# Reading a Binding Surface: A Small Protein on a Sensor Kinase Domain

## The surface to be covered

The binder in this walk-through, a minibinder of 63 residues, covers a long helical stretch of its target, the open edge of a neighbouring strand, and several loops close by. The target is a signal transduction histidine kinase osmosensitive K+ channel sensor N-terminal domain-containing protein from Acidobacteriota. Every structure and outcome below is computed, not measured: a prediction model expects these effects, and real binding may differ.

Target sequence: MCPALLFGWKVGRMAHELRRKTPEECMLEVQAEEAALARKGHLKIFLGYASGVGKSYRMLDEARRRRERGQDVVVGAIQPQVPHEVEALLRKLEVIPLKNVAGGTAIDVDAVIRRHPAVCFVDGLAYNNPPGLRNPTRWQDVQELLAAGIKVIASINVQYVAELKDRIEAITGKRITETVPTSFIKSADEIEVVDAPPIEPTEWSLEEEAETLRRKERIAKLRELALLVAADVVDHQLNEYLECHGIRQHFGTYERILVCVTPRANIQEMLEEAQAVAEGFHGEVIVAYVKQPEISSENQSALDARLAVASAAGARIEILEGEDPAHALLDFARSRGITQLFVGHSQRGGLARLRASPLDKLIWEGHGMDVRVFPQ

Starting binder sequence: MSDDVSLTVRDGEIIISPLEGVIELVIRSLSGEISPELFRLAYRLYRRFARLVRRARRAARRR

Predicted starting complex, target first:
């Protein structure tokens, strides 16, 4: 049973309520929307993460539902051999035959444009076209369809996301020769992740059991990557929305961790946690020290040792200056789009007696980032 | 908790909406069941979007 917790927060204001627009502003917006529709189609991506995830089925079931609602839909590309269930869906749909050229097949872009459907479904976005065509790749064919004002619904496996190539090859052991750039995927207007659990073998041997476990681990890593790619798309949409409403701040898909180092910092724990967060989100770890005007030789040695640990771990080191360490940290963090600030906290001296500590300033004024405190 | 981000689970899908009615992420299980592992990952994304939305709300108050 799904652990279904129905979360339904009422929609609150996302910043401020939109101001009422003048009739002239409304007319200009409608004209701009009409011009955009005439020149560019809407892109939806179905994102999967393993063979047998069933992206083609999910995509074509969407095509069927749209046709039943009266939309003019066609299939522009589908893999040549499909399961019986997918074939049954295909029989209910209009298919634009692939163009045959020397070296293979490709989307018949001109035929799709001449047909001018409302929606074109494209399987296998990462496909490399045969040589000699005007577009070397299928995603570029899709760009052309979109530019002609045709909506495209396409599918891709996360293994073919160009930015992830090195990680995918490390996870799967397979060389990747077909990719789609992250910038194209982020341009999607909609994204849906398609998940299917692994099928358990019906017979077991010790060797088959070990291989099944390795496959499950691989699938779990790919699933997480697919969800991170989808989150990147949503982050992009959110940033575009915020720019339209005059809100400018760096909202990224990356966790950028700033670790504040002092001579007494527990640098090993802080770095391990920062790197764990950064690794899971293609993030960055920056280690910073705010220069103090008077530092003992003992504290300088302790600081140097901690900076050496950070440098050996591959962290970027920044030395900050400022009479108020909290403000120096906050200014740097904001300018670099830091999402999490890691700071140490001394428990010596009875903290209850002082209220204006640098830590209190960081927590109170750390708008737009999470502040995490580590005992020293 | 963030007031502007929703997570809904129904009929084999998880829907996370950082801006309800405007932006959503759909995660669909083809088996019709949402595994605890899938839910946990989706919940992490929900929390990530809640943080981003809170940051946006704080930034908007400064304008």
């Amino acid at each position: 049973m799904c652990p279904a917790l129905l979360f339904g927060w009422k929609v609150g204001r996302m910043a401020h309520e939109l101001r009422r627009k003048t009739p002239e502003e409304c007319m200009l917006e409608v004209q701009a929307e009409e011009a955009a529709l005439a020149r560019k189609g809407h892109l939806k991506i179905f994102l999967g993460y393993a063979s047998g995830v069933g992206k083609s089925y999910r995509m074509l079931d969407e095509a069927r539902r749209r046709r039943e609602r009266g939309q003019d839909v066609v299939v522009g590309a589908i893999q040549p051999q499909v399961p019986h269930e997918v074939e049954a869906l295909l029989r209910k749909l209009e298919v634009i035959p692939l163009k045959n050229v020397a070296g293979g097949t490709a989307i018949d872009v001109d035929a799709v444009i001449r047909r001018h459907p409302a929606v074109c479904f494209v399987d296998g976005l990462a496909y490399n076209n045969p040589p000699g065509l005007r577009n070397p790749t299928r995603w570029q064919d899709v760009q052309e369809l979109l530019a002609a004002g045709i909506k495209v619904i396409a599918s891709i496996n996360v293994q073919y996301v160009a930015e992830l190539k090195d990680r995918i090859e490390a996870i799967t052991g397979k060389r990747i020769t077909e990719t789609v750039p992250t910038s194209f995927i982020k341009s999607a207007d909609e994204i849906e992740v398609v998940d299917a659990p692994p099928i358990e073998p019906t017979e077991w041997s010790l060797e088959e059991e070990a291989e099944t476990l390795r496959r499950k681990e691989r699938i779990a890593k790919l699933r997480e990557l697919a969800l991170l790619v989808a989150a990147d798309v949503v982050d992009h949409q959110l940033n575009e929305y915020l720019e339209c409403h005059g809100i400018r701040q760096h909202f990224g898909t990356y966790e950028r961790i700033l670790v504040c180092v002092t001579p007494r910092a527990n640098i090993q724990e802080m770095l391990e946690e920062a790197q764990a967060v950064a690794e899971g989100f293609h993030g960055e770890v920056i280690v910073a020290y705010v220069k103090q005007p008077e530092i003992s030789s003992e504290n300088q040695s302790a600081l140097d040792a901690r900076l050496a640990v950070a440098s050996a771990a591959g962290a970027r080191i920044e030395i900050l200056e400022g009479e108020d360490p909290a403000h120096a940290l906050l200014d740097f963090a904001r300018s670099r789009g830091i999402t999490q600030l890691f700071v140490g906290h001394s428990q010596r001296g009875g903290l209850a007696r002082l209220r204006a500590s640098p830590l209190d300033k960081l927590i109170w004024e750390g708008h737009g980032m999470d502040v995490r405190v580590f005992p020293q | 908790m963030s007031d502007d981000v929703s997570l809904t689970v129904r009929d084999g899908e998880i829907i996370i909406s950082p801006l309800e009615g405007v932006i959503e992420l759909v995660i669909r299980s083809l088996s019709g069941e949402i595994s605890p592992e899938l839910f946990r990952l989706a919940y992490r994304l929900y929390r990530r979007f809640a943080r981003l939305v809170r940051r946006a709300r704080r930034a908007a108050r400064r304008r």

On the target, Leu227, Ala231, Val234 and Leu238 form a greasy strip along the helical stretch, with the acids Glu224 and Asp235 nearby. The strand offers its backbone at Val193 and Asp195, and the loops add Phe251, Glu255 and Phe281. The starting binder pairs a strand of its own with that edge and lays a helix over the greasy strip.

## The Phe251 loop and the helix beside it

The first variant combines two swaps, valine 5 to isoleucine and arginine 55 to asparagine. It comes out behind in the prediction, so the starting design remains the current lead. Residue 5 has no steady target contact before or after. Arg55, on the binder's helix, lies against the target's Phe251, Thr339 and Gly368 and hydrogen-bonds to the backbone of the last two. Asn55 keeps Phe251 and Gly368 but loses Thr339, perhaps because its side chain is shorter. The pose also shifts, and the two swaps cannot be separated.

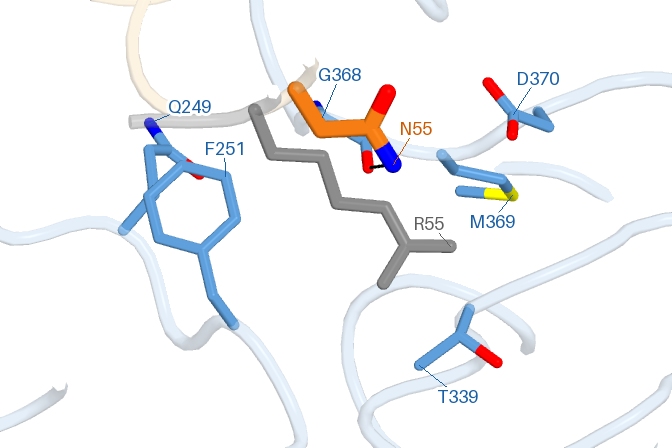
Arginine 55 to asparagine, shown with the target's Gln249, Phe251, Thr339, Gly368, Met369 and Asp370; the old side chain is gray, the new one orange and the target's residues blue. Throughout, dashed lines are the polar contacts of just the one model drawn; only those that persist from model to model count as bonds in the text.

The next variant carries glutamate 20 to aspartate and leucine 52 to arginine. It is predicted to bind more tightly and becomes the current lead. Residue 20 makes no steady contact in either form. Leu52, on the binder's helix, rests on the target's Leu238 and Phe251; Arg52 gives these up for a salt bridge with the target's Asp235. Pairing opposite charges is a plausible source of the gain, although the pose shifts and the swaps arrive together.

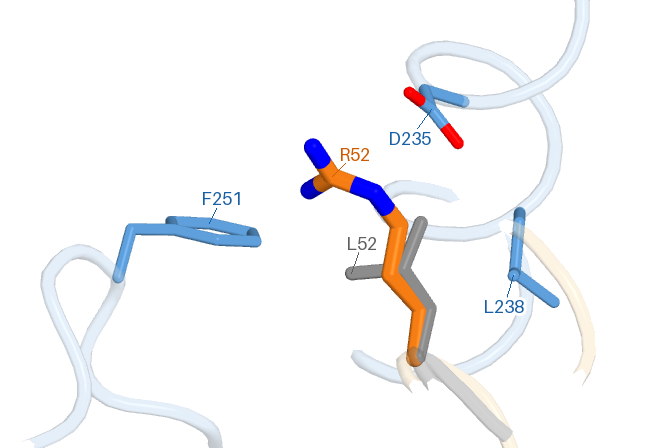
Leucine 52 to arginine, shown with the target's Asp235, Leu238 and Phe251.

## The strand edge and the start of the greasy strip

Serine 29 to alanine and leucine 45 to methionine come next, and this variant falls behind the current lead, which stays. Residue 29, on the binder's strand, makes only marginal contact with the target's Asp195 in both forms. Residue 45, on the helix, touches the target's Leu227 and Ala231 before and after. The contacts therefore do not explain the loss.

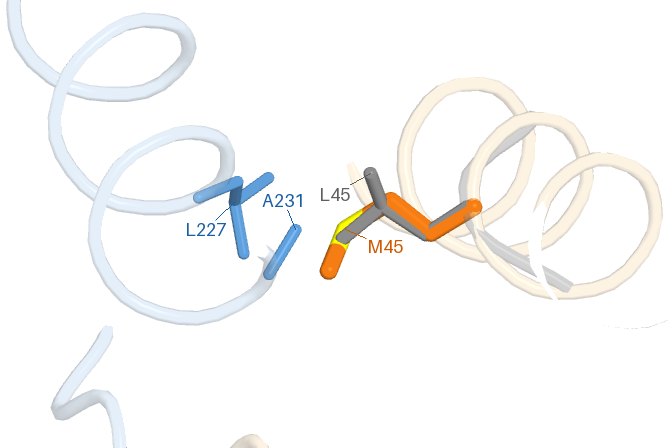
Leucine 45 to methionine, shown with the target's Leu227 and Ala231.

Now serine 29 to glycine, alone. This variant is predicted to bind far more weakly, and the current lead is kept. The slight contact with the target's Asp195 survives, but the binder's neighbouring Leu30 loses its backbone-to-backbone hydrogen bond with that same residue. Glycine has no side chain, which may leave this part of the strand less well held.

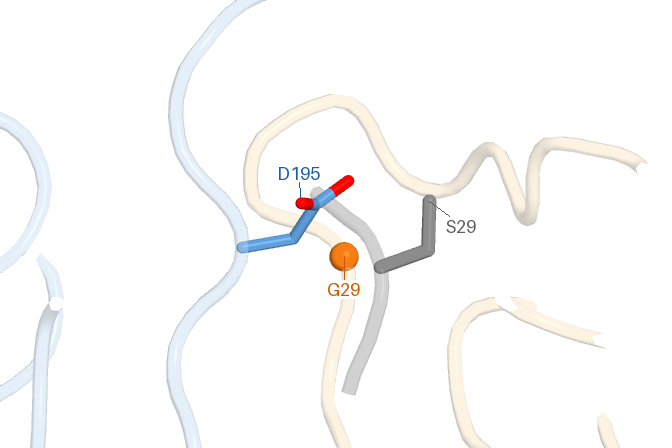
Serine 29 to glycine, shown with the target's Asp195.

Leucine 38 to histidine, again a single swap, comes out far behind, and the current lead stands. Leu38 sits on the binder's helix against the target's Asp195. The model cannot place His38 with confidence, so its new contacts are unknown. Histidine's greater polarity may suit this spot poorly.

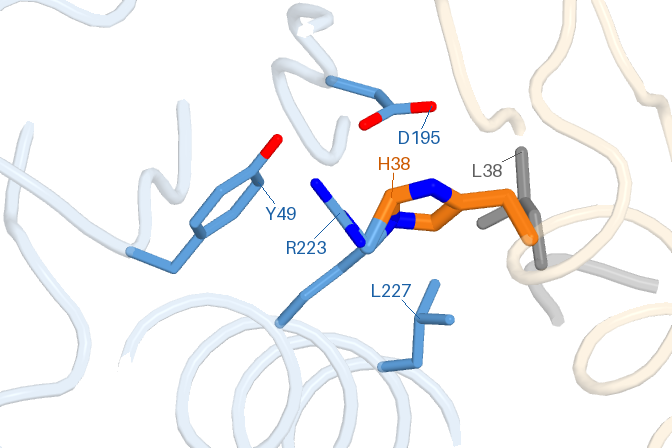
Leucine 38 to histidine, shown with the target's Tyr49, Asp195, Arg223 and Leu227.

## Asp235 and its neighbour Phe281

This variant joins arginine 48 to histidine with arginine 63 to glutamine. It comes out ahead in the prediction and takes over as the current lead. On the binder's helix, Arg48 forms salt bridges with the target's Asp232 and Asp235; His48 instead hydrogen-bonds to Asp235 and lies against both Asp235 and Phe281. An aromatic ring that can also hydrogen-bond seems a fair match for an acid beside a phenylalanine. Residue 63 goes from touching the target's Gly246 to only faint contact around that loop. Elsewhere, the binder's Arg52 gains contact with the target's Leu238 and a hydrogen bond to Asn239. The two swaps' shares remain unknown.

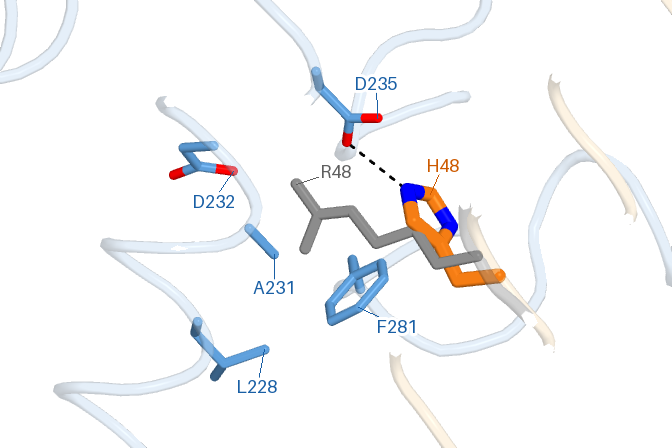
Arginine 48 to histidine, shown with the target's Leu228, Ala231, Asp232, Asp235 and Phe281.

Isoleucine 15 to threonine tests a strand position away from the target. The variant comes out level with the current lead, which is not replaced. Neither side chain makes a steady target contact, which fits the flat result even though the pose shifts.

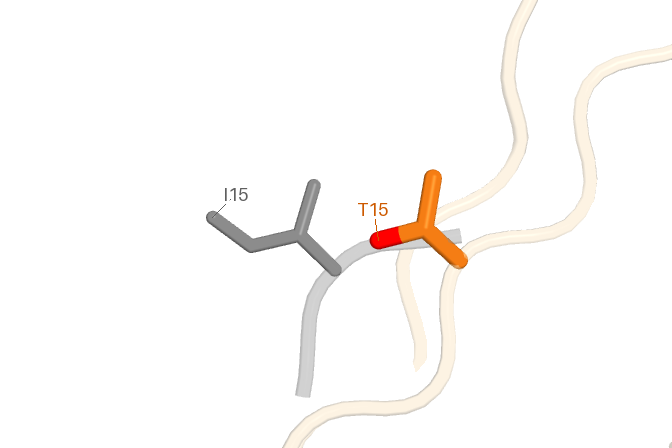
Isoleucine 15 to threonine, with no target residue close enough to be drawn.

## Along the greasy strip

Two helix swaps are paired here, leucine 45 to glutamate and phenylalanine 49 to histidine. The variant is predicted to bind far more weakly, so the current lead holds. Leu45 touches the target's Leu227 and Ala231, while Glu45 keeps only Ala231. Phe49 covers the target's Ala231 and Val234; His49 keeps Val234 and gains a hydrogen bond to Asp235. That bond does not rescue the design, probably because charged and polar groups are a poor match for a greasy surface.

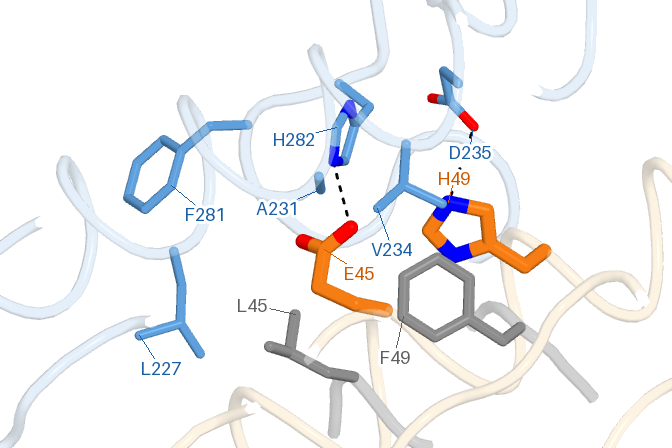
Leucine 45 to glutamate and phenylalanine 49 to histidine, shown with the target's Leu227, Ala231, Val234, Asp235, Phe281 and His282.

Leucine 19 to phenylalanine is then combined with histidine 48 to aspartate. This variant also lands far behind, and the current lead is unchanged. In its loop, Phe19 adds the target's Leu238 and Leu242 to the Tyr241 contact that Leu19 already has. Asp48, however, loses every steady contact, including those with the target's Asp235 and Phe281. Two negative charges repel, a likely part of the problem, though the swaps are not tested apart.

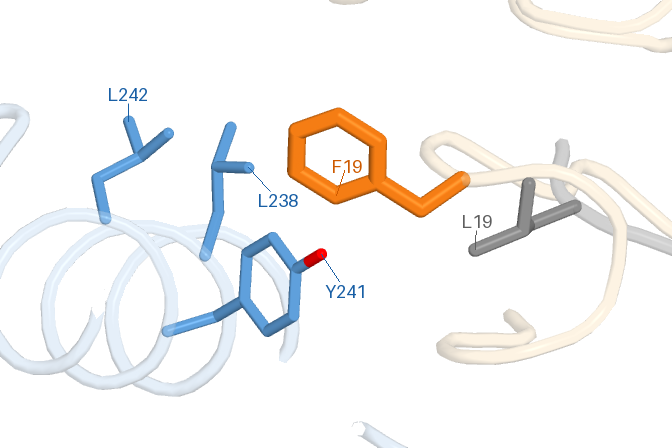
Leucine 19 to phenylalanine, shown with the target's Leu238, Tyr241 and Leu242.

Isoleucine 27 to phenylalanine and leucine 41 to isoleucine follow. The variant comes out far behind, leaving the current lead in place. Ile27, on the binder's strand, touches the target's Val193 and Leu227, but Phe27 keeps only Val193. On the helix, Ile41 retains the target's Arg223 and Leu227 and loses Glu224. The larger Phe27 may simply fit badly. New contacts from the binder's Arg55 to the target's Asp370 and from Arg62 to His367 do not make up the difference.

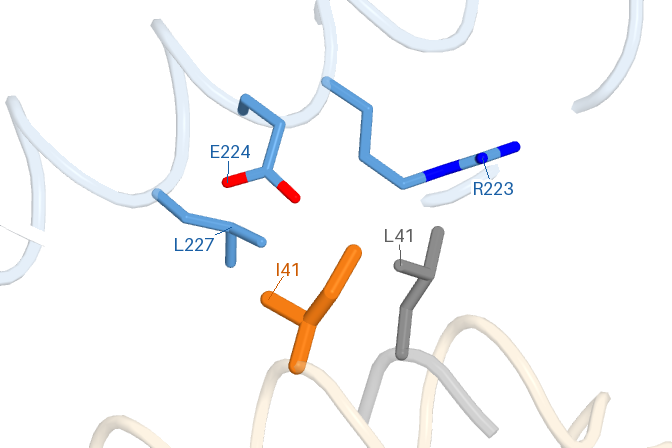
Leucine 41 to isoleucine, shown with the target's Arg223, Glu224 and Leu227.

## Val234 and the strand facing it

Proline 18 to leucine is a single swap on a binder strand. It is predicted to bind more tightly and becomes the current lead. Both side chains rest on the target's Val234, so the local contact hardly explains the gain. Farther off, the binder's Arg44, His48 and Arg51 pick up contacts with the target's Phe281, Thr253 and Glu255 respectively. How the swap leads to these is unclear.

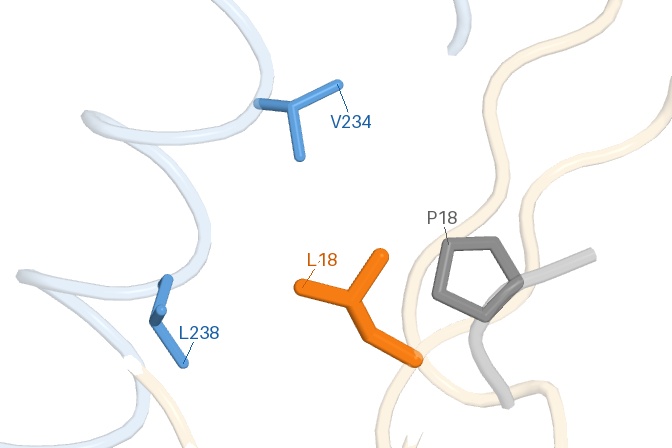
Proline 18 to leucine, shown with the target's Val234 and Leu238.

Isoleucine 27 to asparagine is tried with phenylalanine 49 to methionine. The result is far behind the current lead, which remains. Ile27 had the target's Val193 and Leu227, and Phe49 had Ala231 and Val234; neither replacement can be placed with confidence. Polar Asn27 is an unlikely partner for greasy neighbours, but the share of each swap is unknown.

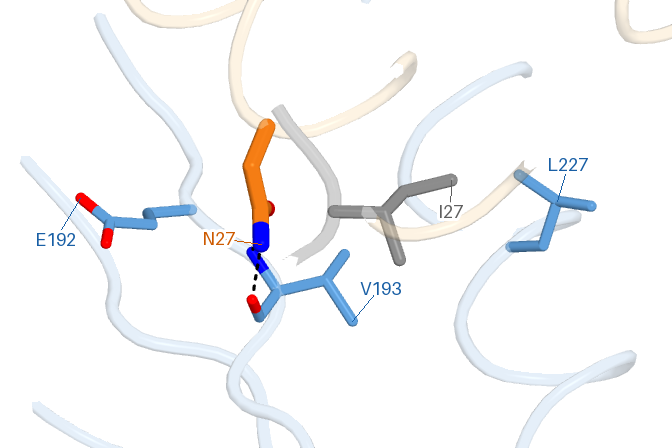
Isoleucine 27 to asparagine, shown with the target's Glu192, Val193 and Leu227.

## The loops around Phe281 and Phe251

Arginine 44 to valine and arginine 52 to tryptophan, both on the binder's helix, make a variant that comes out behind; the current lead stays. Arg44 touches the target's Glu279 and Phe281 and hydrogen-bonds to the backbone of Glu279, whereas Val44 keeps only Phe281. Trp52 gains the target's Leu242 and Phe251 but gives up the salt bridge with Asp235 and the hydrogen bonds to Asn239 and Gln249. Greasy contact seems not to repay the lost polar ones.

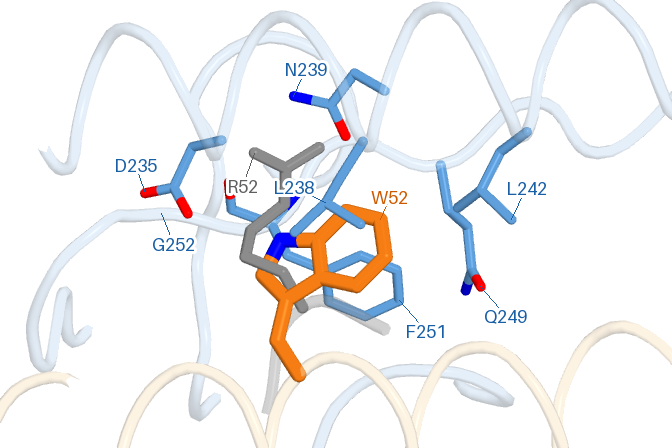
Arginine 52 to tryptophan, shown with the target's Asp235, Leu238, Asn239, Leu242, Gln249, Phe251 and Gly252.

Arginine 52 to glutamate and arginine 55 to lysine make a variant that is predicted to bind about as well as the current lead, which is retained. Glu52 loses the salt bridge with the target's Asp235 but hydrogen-bonds to Gln249 and to the backbone of Gly252. Lys55 trades the target's Phe251, Glu255 and Asp370 for Gln249 and the backbone of His250. The pose shifts, and these new polar contacts may offset the lost salt bridges.

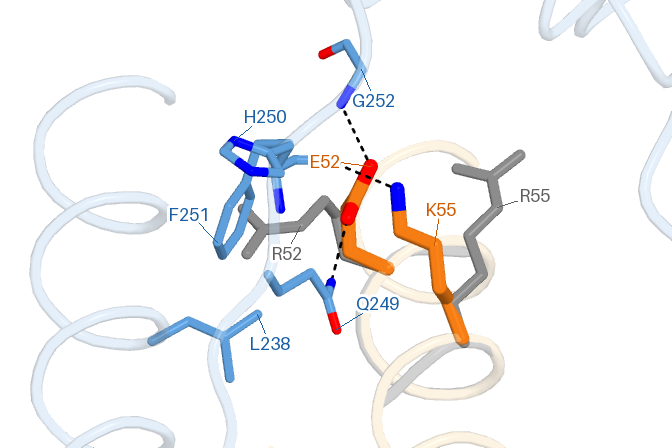
Arginine 52 to glutamate and arginine 55 to lysine, shown with the target's Leu238, Gln249, His250, Phe251 and Gly252.

The overall best is therefore the lead set by proline 18 to leucine, which also carries Asp20, Arg52, His48 and Gln63. It is predicted to bind far more tightly than the starting design, through an interface the model places confidently.

Final binder sequence: MSDDVSLTVRDGEIIISLLDGVIELVIRSLSGEISPELFRLAYRLYRHFARRVRRARRAARRQ

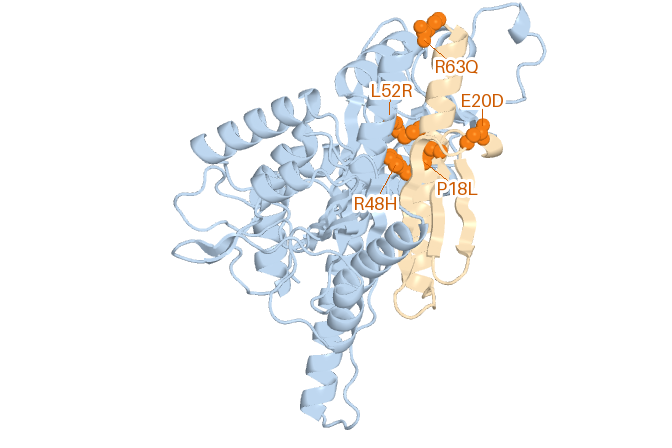
The whole final complex, with the target pale blue, the binder pale orange, and the side chains that differ from the start as orange spheres.

## What this target wants from a binder

The predictions favor a greasy core on the binder: Ile27, Leu38, Leu41, Leu45 and Phe49, facing the target's Val193, Leu227, Ala231 and Val234. Polar replacements at 27, 38, 45 and 49 all fall far behind, though only the swap at 38 is tested alone. Greasy replacements at 27, 41, 45 and 49 fall behind too, always in pairs, so shape may matter as well as greasiness. Leu18 over Val234 is favored over proline on its own evidence.

Around that core, the predictions favor polar partners for the target's acids and loops. His48 suits Asp235 and Phe281, while aspartate there is best avoided. Position 52 does well with arginine and seems to tolerate glutamate, but leucine and tryptophan do less well, which hints that hydrogen bonding counts for more than charge alone. At 55, a long basic side chain looks safer than asparagine. These lessons all come from paired swaps and stay tentative.

On the binder's strand, Ser29 should not become glycine, a swap tested alone, and alanine offers no evident benefit. Position 15, away from the target, appears free to vary.